# An Antibody Fv Against an S-Layer Homology Domain

The target is an S-layer homology domain-containing protein from uncultured *Oscillibacter* sp.

Target sequence: MNTGCTRAMTVEYLWKAAESPAPAGKASFTDAPADADYARAVAWAVEQKITSGTGDGKFSPAATCTHGKSLPSCVVL

Starting antibody, heavy chain (HC) and light chain (LC), each numbered sequentially: VH: EVQLVESGGGLVQPGGSLRLSCAASGLTVSSYEMRWVRQAPGKGLEWVSLISDSGKTSYADSVKGRFIISRHNSKNILYLQMNSLRAEDTAVYFCARAQYIEDPPVWGQGTAVTVSA VL: DIQLTQSPSFLSASVGDRVTITCRASQGNSSIVAWYQQKPGRAPKLLIYATIMLQSGVPSRFSGSGSGTVFTLTISSLQPEDFATYYCQQEGRNSLTFGQGTKLEIK

Modelled complex:
């Protein structure tokens, strides 16, 4: 059972903390569908240089975040 | 370990040219947005230039048309060609990689450039 | 262009004090900031990114807050090693901007 924050959850939290700014465009990661709940947060995060993805055109939305301190709603694994 | 090491700074006369190098180890410069940031003696940080992972370049207005950022991918080196140098270009020049949640930021130690008659 | 204005530009404080530094953006385009600490002769060190995220290895006495155009860095209990210059930074579309800096000196 995953008890930590996923990458999508982390980016969504940061986006909501910034008052959910509308992204100017869409992200082009192959594993992050445009209709996903987190899609706008990911697009914003790319524009803000928060993320560059995990390589090979992927964002890895379900992967556990491994950098920095976790957000308040995350459990450290 | 991830490291950026600048070199090529020195003393140059106004109107002269200088090329700075930033050698990277533990990271691939073409995979990230890379930046030059400078600091004049006793002054704050000033962005100079960036090159994106796709190779798009951008410059601060104060250096447009005089400075050229580039990279050599197989050597893993970032460059800053500085032409038509002026006294106000006197500064320590840092190369840096942008911060991402995937990767912590990396800054070099800086290389000093003095433009003086 | 985005301009970042920090206040105060100079701050004199004692060990143990609570310190707050403000960064005001001329426009709300990016909605987040990073905070850096710099000691003389050194490269800047990242403290806070994405307004609120504490960088790994940074003491928990540092915190960031804010949104829109106004952002703050807080040091809850100043330590001797915290005397430095602090910069806020914001990402532009194809650029980046630093605030003018806040020099924090020992009282």
């Amino acid at each position: 059972m995953n008890t930590g924050c996923t990458r999508a959850m982390t980016v969504e939290y940061l986006w909501k903390a910034a008052e959910s700014p509308a992204p100017a465009g869409k992200a082009s990661f192959t594993d992050a569908p445009a209709d996903a709940d987190y899609a706008r947060a990911v697009a914003w995060a790319v524009e803000q240089k928060i993320t560059s993805g995990t390589g090979d055109g992927k964002f890895s939305p379900a992967a556990t975040c491994t950098h920095g301190k976790s957000l308040p709603s995350c459990v450290v694994l | 370990e991830v490291q950026l090491v600048e070199s090529g700074g020195g003393l140059v006369q106004p109107g002269g040219s200088l090329r700075l190098s930033c050698a990277a180890s533990g990271l691939t410069v073409s995979s990230y947005e890379m930046r030059w940031v400078r600091q004049a003696p006793g002054k704050g940080l000033e962005w100079v230039s960036l090159i994106s992972d796709s190779g798009k370049t951008s410059y601060a207005d104060s250096v447009k048309g005089r400075f050229i950022i580039s990279r050599h991918n197989s050597k893993n080196i970032l460059y800053l060609q500085m032409n038509s140098l002026r006294a106000e270009d006197t500064a320590v020049y840092f190369c840096a990689r942008a911060q991402y949640i995937e990767d912590p930021p990396v800054w070099g130690q800086g290389t000093a450039v003095t433009v003086s008659a | 262009d985005i301009q970042l204005t920090q206040s105060p530009s100079f701050l004199s404080a004692s060990v143990g004090d609570r310190v707050t530094i403000t960064c005001r953006a001329s426009q709300g385009n990016s909605s987040i900031v990073a905070w850096y600490q710099q000691k003389p002769g050194r490269a800047p060190k990242l403290l806070i990114y994405a307004t609120i995220m504490l960088q790994s290895g940074v003491p928990s006495r540092f915190s960031g807050s804010g949104s829109g155009t106004v952002f703050t860095l807080t040091i809850s209990s100043l330590q001797p090693e915290d005397f430095a210059t602090y910069y806020c930074q914001q990402e532009g579309r194809n650029s980046l901007t630093f605030g003018q800096g806040t020099k924090l000196e020992i009282k």

Nothing here was measured in a laboratory: the structures came from a prediction model, and each effect was called from that model's own scoring of the interface.

## The CDR-H3 tip and the light-chain loops beside it

The first mutant carried HC Tyr100Phe/HC Ile101Val/LC Ser30Asn/LC Ser56Gly. In the parent, here the starting antibody, HC Tyr100 in CDR-H3 lay against target Lys49, Thr51 and Ser52. Its neighbor HC Ile101 touched target Ile50 and Thr51 and paired with Ile50 backbone to backbone. LC Ser30 (CDR-L1) and LC Ser56 (CDR-L2) made only glancing contact, with target Trp44 and Gly68. Together, the four edits were predicted to lower binding. Phe100 kept its neighbors, Val101 lost Thr51, and Asn30 gained target Pro21 and a backbone hydrogen bond to Gln48. HC Glu102, unedited, lost its hydrogen bonds to the backbone of target Ser52 and Gly53, which may explain the decline, though no single edit can be blamed.

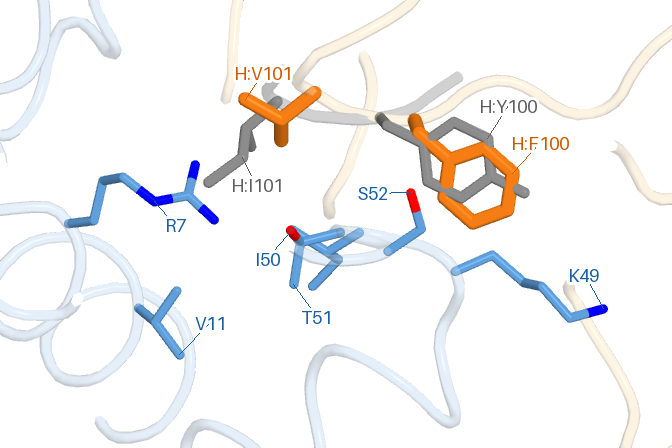
HC Tyr100Phe and HC Ile101Val beside target Lys49, Ile50, Thr51 and Ser52, with the old side chains gray, the new ones orange and the target's residues blue. Each close-up shows one of several predicted models, with close polar atoms joined by dashes; the description keeps to bonds found in a majority of the models.

The second mutant, HC Tyr32Phe/HC Ile101Leu/LC Ser31Asn/LC Ile52Ser, was also built from the starting antibody. HC Tyr32 (CDR-H1) had no lasting target contact, and LC Ser31 (CDR-L1) only brushed Ala18 and Pro21. LC Ile52 in CDR-L2 rested on target Tyr13 and Leu14. Toward the target, this mutant was modelled as the weaker binder. Leu101 reached target Thr10, Cys65 and His67 while keeping Ile50, but Ser52 of the light chain touched nothing steadily. Loss of that greasy contact is a plausible cause, since serine is small and polar.

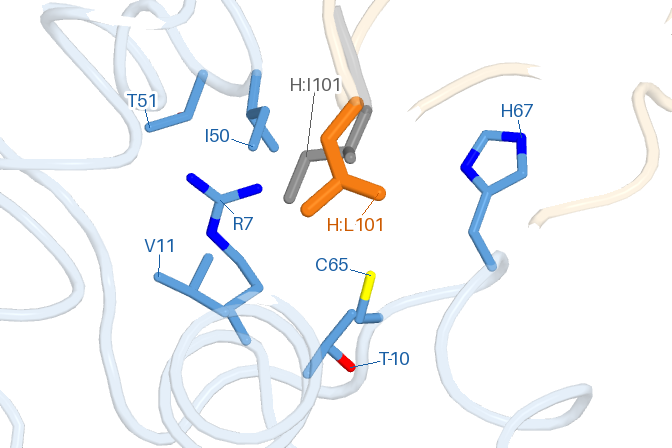
HC Ile101Leu near target Thr10, Ile50, Cys65 and His67.

The third mutant changed one residue, HC Glu102Arg. In CDR-H3 of the parent, Glu102 formed a salt bridge with target Arg7, a hydrogen bond to Thr51, and side-chain hydrogen bonds to the backbone of Ser52 and Gly53. Its own backbone also bonded to His67. The prediction was a large loss in affinity, and the model no longer settled on a trustworthy placement of the antibody. Arginine probably replaced attraction to Arg7 with repulsion between like charges.

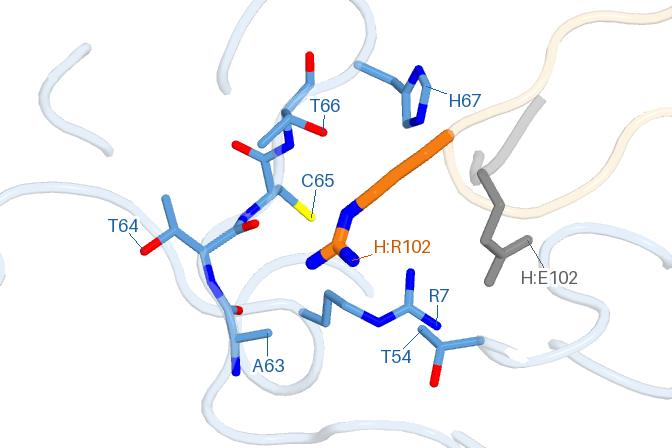
HC Glu102Arg, overlaid on the earlier design's pose, near target Arg7, Cys65, Thr66 and His67.

HC Tyr100Arg came next, alone, at the residue that lay against target Lys49, Thr51 and Ser52. This edit was expected to leave the antibody better able to bind, and it was carried forward into a new parent. Arg100 touched target Ile50 and Thr51 and gained a hydrogen bond to Ser52. Elsewhere, LC Ile52 picked up Leu71, while HC Ile101 lost its packing against Ile50 and LC Ile32 lost Gln48. The likely benefit was a polar group able to bond with Ser52.

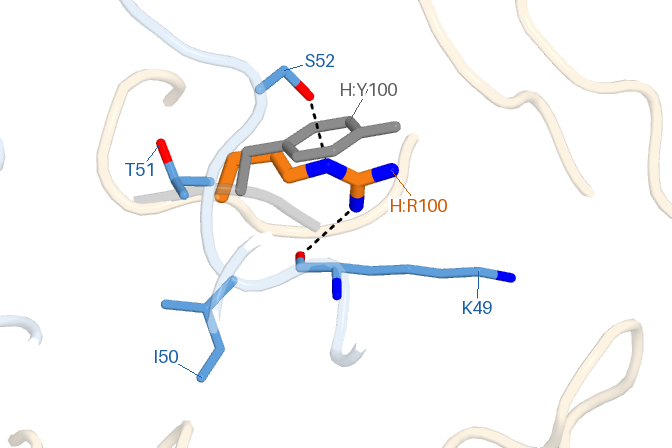
HC Tyr100Arg beside target Lys49, Ile50, Thr51 and Ser52.

## The charged contacts around Lys49 and Arg7

Building on Arg100, the next mutant combined HC Glu33Gly/HC Glu102Leu/HC Pro104Tyr/LC Ser31Thr. HC Glu33 in CDR-H1 held target Lys49 through a salt bridge, as Glu102 held Arg7. LC Ser31 now hydrogen-bonded to Trp44, and HC Pro104 had no steady contact. The set was predicted to render the antibody far less potent, with no dependable pose from which to read new contacts. Glycine and leucine cannot supply the two lost negative charges, a probable reason, although the edits were not separated.

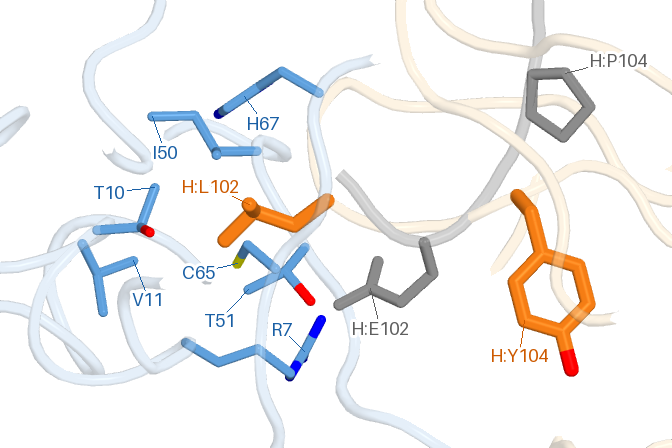
HC Glu102Leu and HC Pro104Tyr near target Arg7, Thr51, Cys65 and His67.

Another mutant of the same parent joined HC Arg35Val/HC Ile101Val/HC Pro105Thr/LC Ser31Arg. HC Arg35 (CDR-H1) sat close to target Lys49 despite their like charges; HC Ile101 touched Thr51 and kept its backbone pairing with Ile50; HC Pro105 was idle. The computed outcome was a loss of binding. The pose shifted: Val35 and Thr105 made no lasting contact, Val101 moved its packing to Ile50, and LC Arg31 engaged Gln48 and Ile50. HC Asp53 gained a salt bridge with Lys49, but HC Glu102 no longer packed against Arg7 or Gly53. With so much moving at once, the contacts do not single out a cause.

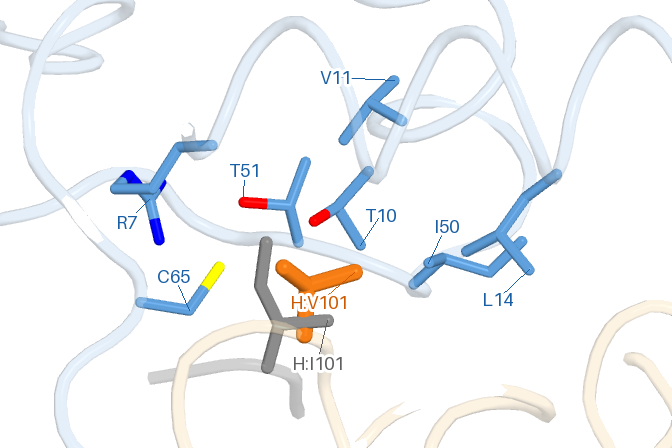
HC Ile101Val near target Val11, Leu14, Ile50 and Thr51.

HC Gln99Arg was then tested alone. Gln99, at the start of this stretch of CDR-H3, hydrogen-bonded to target His67. The edit was predicted to lower binding by a wide margin. Arg99 merely skimmed target Lys49 and Ile50, the bond to His67 was gone, and HC Glu33 lost its salt bridge with Lys49. An extra positive charge near Lys49 probably disturbed that charge pairing.

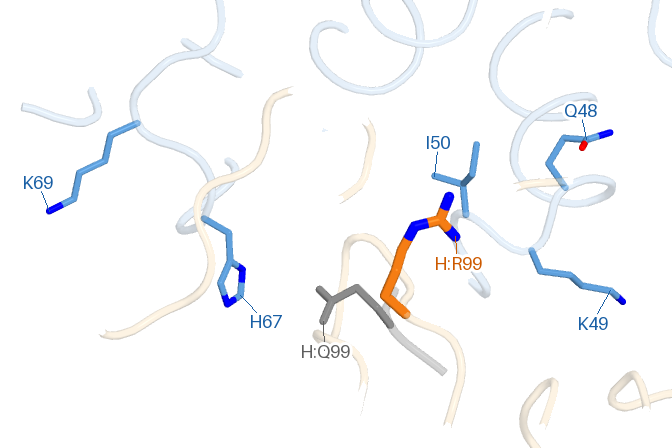
HC Gln99Arg near target Gln48, Lys49, Ile50 and His67.

## Position 102 of CDR-H3

The single edit HC Glu102Tyr returned to the residue that bridged target Arg7 and bonded with Thr51, Ser52 and Gly53. Against the Arg100 parent, the mutant was modelled as a much weaker binder. Tyr102 turned to Thr10 and Cys65, hydrogen-bonding to the former, and the whole pose shifted. Tyrosine can form hydrogen bonds but carries no negative charge to offer Arg7, which probably mattered.

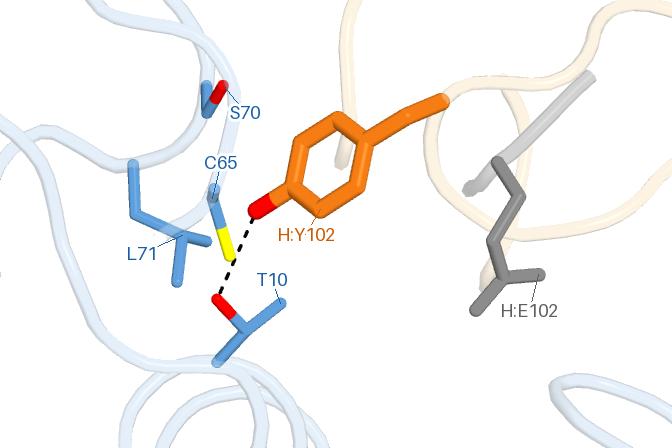
HC Glu102Tyr near target Thr10, Cys65, Ser70 and Leu71, with the old binder overlaid on the new pose.

A broader mutant held HC Ile101Val/HC Glu102His/HC Asp103Arg/LC Met53Tyr. Besides the contacts already described for Ile101 and Glu102, LC Met53 in CDR-L2 rested on target Leu14 and Leu71, while HC Asp103 had no steady partner. My reading of the prediction was a large loss in affinity. No reliable pose emerged, so the new contacts cannot be described, nor the blame divided among the four edits.

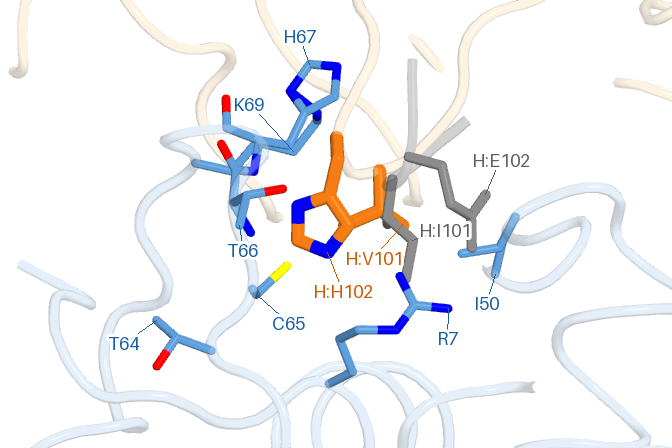
HC Ile101Val and HC Glu102His, overlaid on the earlier design's pose, near target Arg7, Ile50, Cys65 and His67.

HC Glu102His was also made by itself in the same parent, putting the same contacts with Arg7, Thr51, Ser52 and Gly53 at stake. Alone, it was expected to leave the antibody far less able to bind, again without a dependable pose. Histidine is neutral or positive, so it could not replace glutamate's attraction to Arg7; this is the likeliest explanation.

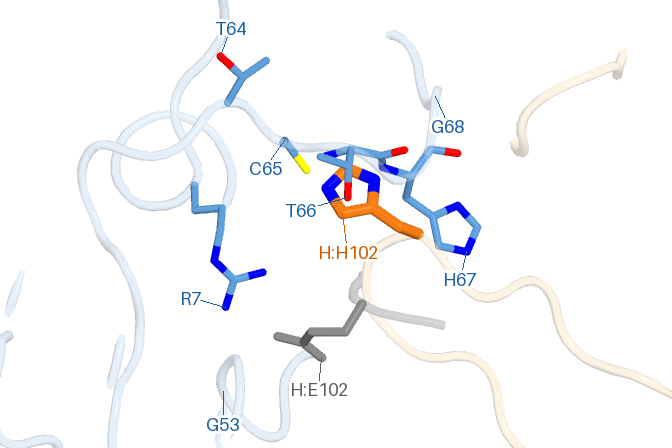
HC Glu102His, overlaid on the earlier design's pose, near target Arg7, Gly53, Thr66 and His67.

## The acidic pair, the CDR-L2 edge and position 101

The next mutant carried HC Glu33Thr/HC Leu50Ile/LC Leu54Arg/LC Glu91Leu. HC Glu33 and LC Glu91 (CDR-L3) both formed salt bridges with target Lys49. HC Leu50 in CDR-H2 grazed the same lysine, and LC Leu54 in CDR-L2 grazed Ser70. Together the edits were predicted to make the antibody far less potent. Thr33, Ile50 and Leu91 had no steady target contact, and LC Arg54 only skimmed residues 68 to 72. The pose shifted, and HC Asp53 formed a salt bridge with Lys49. That one new bridge probably did not make up for two lost acids, but the edits were not tested apart.

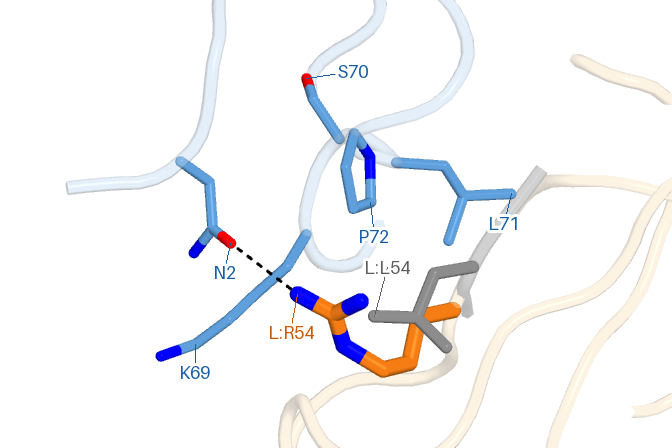
LC Leu54Arg near target Lys69, Ser70, Leu71 and Pro72, with the old binder overlaid on the new pose.

HC Ile101Leu was now tried alone in the Arg100 parent, where Ile101 touched Thr51 and paired with the Ile50 backbone. The computed outcome was a gain in binding, and Leu101 joined Arg100 in the new parent. It kept the backbone pairing and lay against target Thr10, Ile50 and Cys65. HC Glu102 also gained a backbone hydrogen bond to His67. Wider nonpolar contact is the probable benefit. The same edit had appeared in the weaker second mutant, but in other company and with Tyr100.

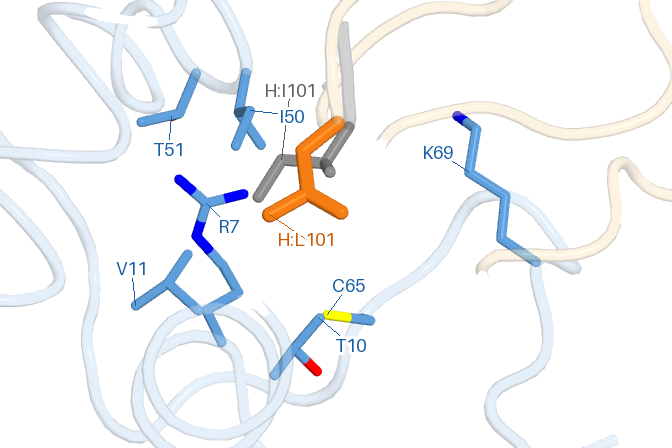
HC Ile101Leu near target Thr10, Ile50, Thr51 and Cys65.

HC Leu101Met followed, at the side chain now touching Thr10, Ile50 and Cys65. It was predicted to keep binding about steady, and the parent was retained. Met101 preserved the pairing with Ile50, touched Thr10, Val11, Ile50 and Thr51, and added a backbone hydrogen bond to His67. It gave up Cys65, and LC Arg93 lost a backbone bond to Lys49. Two flexible, nonpolar side chains of similar size apparently served equally well.

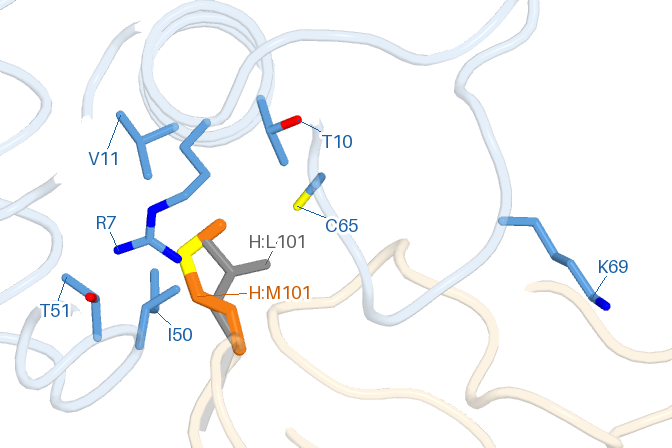
HC Leu101Met near target Thr10, Val11, Ile50 and Cys65.

## The light-chain face and the center of CDR-H3

The next mutant combined HC Glu102Asp/HC Asp103Glu/LC Ser31Phe/LC Ile52Met. Glu102 kept its anchoring role; HC Asp103 brushed target His67 and Lys69; LC Ser31 bonded to Trp44 and, through its backbone, to Gln48; LC Ile52 covered Tyr13 and Leu14. Toward the target, this was modelled as a far weaker binder. Asp102 bonded instead to the backbone of Thr66 and His67 and lost the salt bridge with Arg7. Phe31 moved to Ala18 and Pro21, while Met52 added Ala17 and Leu71. Aspartate keeps the charge but is shorter, which may be why Arg7 was lost.

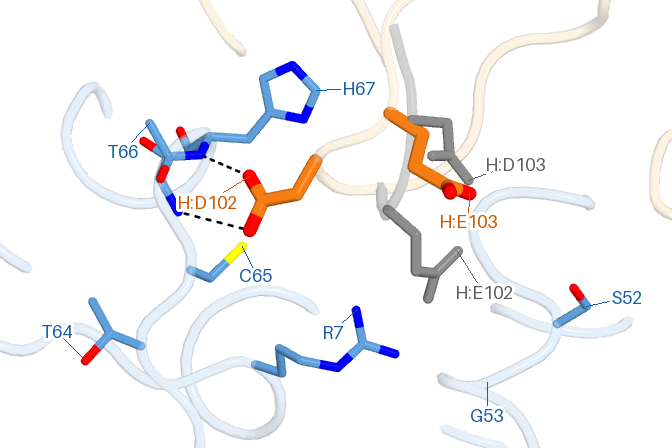
HC Glu102Asp and HC Asp103Glu near target Arg7, Ser52, Gly53 and His67.

HC Tyr32Phe/HC Gln99His/LC Tyr49Phe/LC Met53Leu came next, on the parent with Arg100 and Leu101. Tyr32 had no steady contact and Gln99 only grazed Lys49. LC Tyr49, a framework residue, lay on target Lys69, and LC Met53 covered Thr10, Leu14, Lys69 and Leu71. The prediction was a gain in affinity, and all four edits were carried forward. Phe49 and Leu53 both reached His67, and Leu53 kept Thr10, Leu14 and Leu71. HC Leu101 also gained Thr51 and His67. More nonpolar and aromatic contact around His67 may have helped, but the share of each edit is unknown.

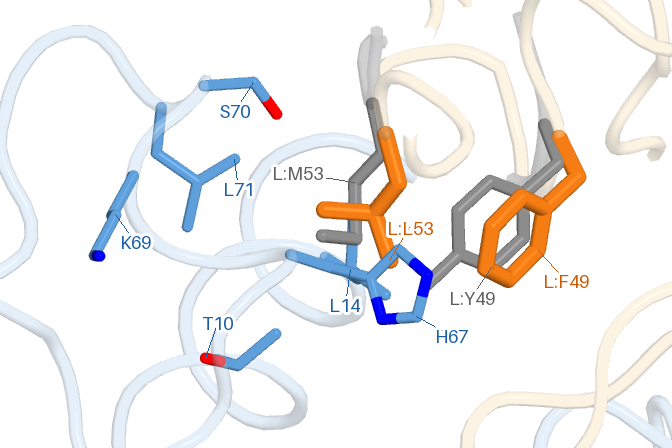
LC Tyr49Phe and LC Met53Leu near target Thr10, Leu14, His67 and Leu71.

The last mutant placed an acid at the CDR-H3 center, HC Leu101Glu, where leucine touched Thr51, Cys65 and His67. Binding was predicted to fall, and the parent stood. Glu101 kept the Ile50 pairing, formed a salt bridge with Arg7 and bonded to His67, but lost Thr51. HC Glu102 gave up its packing on Gly53. The new charge pair evidently did not compensate in the model, perhaps because a charged side chain replaced a nonpolar one beside Cys65.

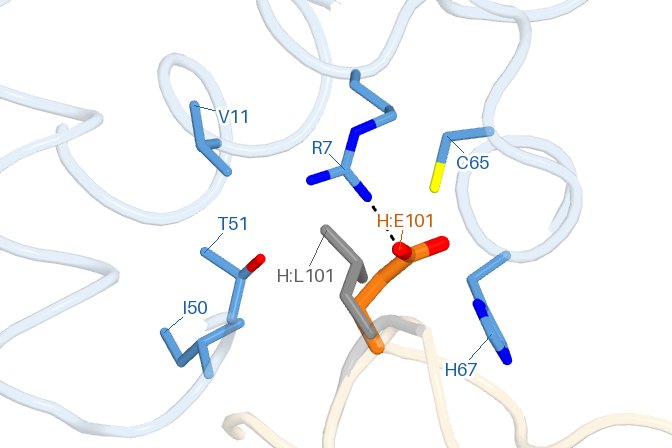
HC Leu101Glu near target Arg7, Ile50, Cys65 and His67.

The overall best was therefore the parent of that last mutant, predicted to bind far better than the starting antibody. It carries HC Tyr32Phe/HC Gln99His/HC Tyr100Arg/HC Ile101Leu and LC Tyr49Phe/LC Met53Leu.

Final antibody, heavy and light chains: VH: EVQLVESGGGLVQPGGSLRLSCAASGLTVSSFEMRWVRQAPGKGLEWVSLISDSGKTSYADSVKGRFIISRHNSKNILYLQMNSLRAEDTAVYFCARAHRLEDPPVWGQGTAVTVSA VL: DIQLTQSPSFLSASVGDRVTITCRASQGNSSIVAWYQQKPGRAPKLLIFATILLQSGVPSRFSGSGSGTVFTLTISSLQPEDFATYYCQQEGRNSLTFGQGTKLEIK

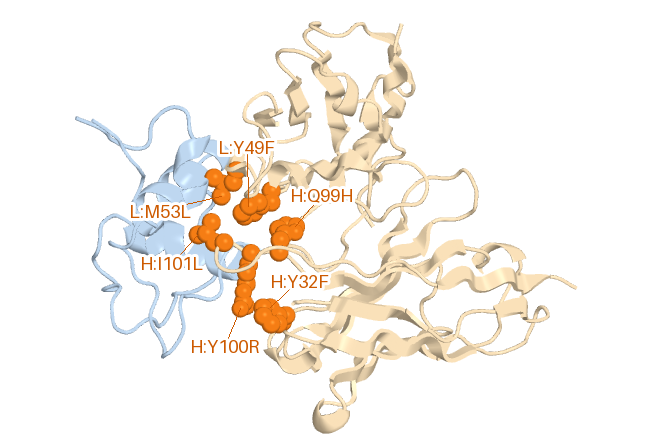
The whole final complex, with the target pale blue, the antibody pale orange and the side chains that differ from the start shown as orange spheres.

## What this target wants from a binder

The predictions favor glutamate at HC 102 above all. It meets target Arg7 and the loop from Thr51 to Gly53, and arginine, tyrosine and histidine each failed there alone by a wide margin. Leucine and aspartate fared no better in groups, so both the charge and the length of glutamate seem to matter.

Next to it, HC 101 favors a flexible nonpolar side chain: leucine improved on isoleucine, methionine matched leucine, and glutamate was worse. Valine appeared only in losing groups, so its own effect is unsettled. At HC 100, arginine was favored over tyrosine, with a hydrogen bond to Ser52 as the likely reason.

Around target Lys49, acids at HC 33 and LC 91 look worth keeping, though they were removed only alongside other edits. Added positive charge deserves caution, since arginine at HC 99 was strongly disfavored; yet Arg35 sits nearby in the best design, so the rule is not absolute.

On the light chain, nonpolar residues at 52 and 53 suit the surface formed by target Tyr13, Leu14 and Leu71, and phenylalanine at 49 can reach His67. Here the evidence comes only from combined edits: serine at 52 accompanied a loss, but so did methionine, which kept its contacts. These positions are best treated as promising, and tested one at a time.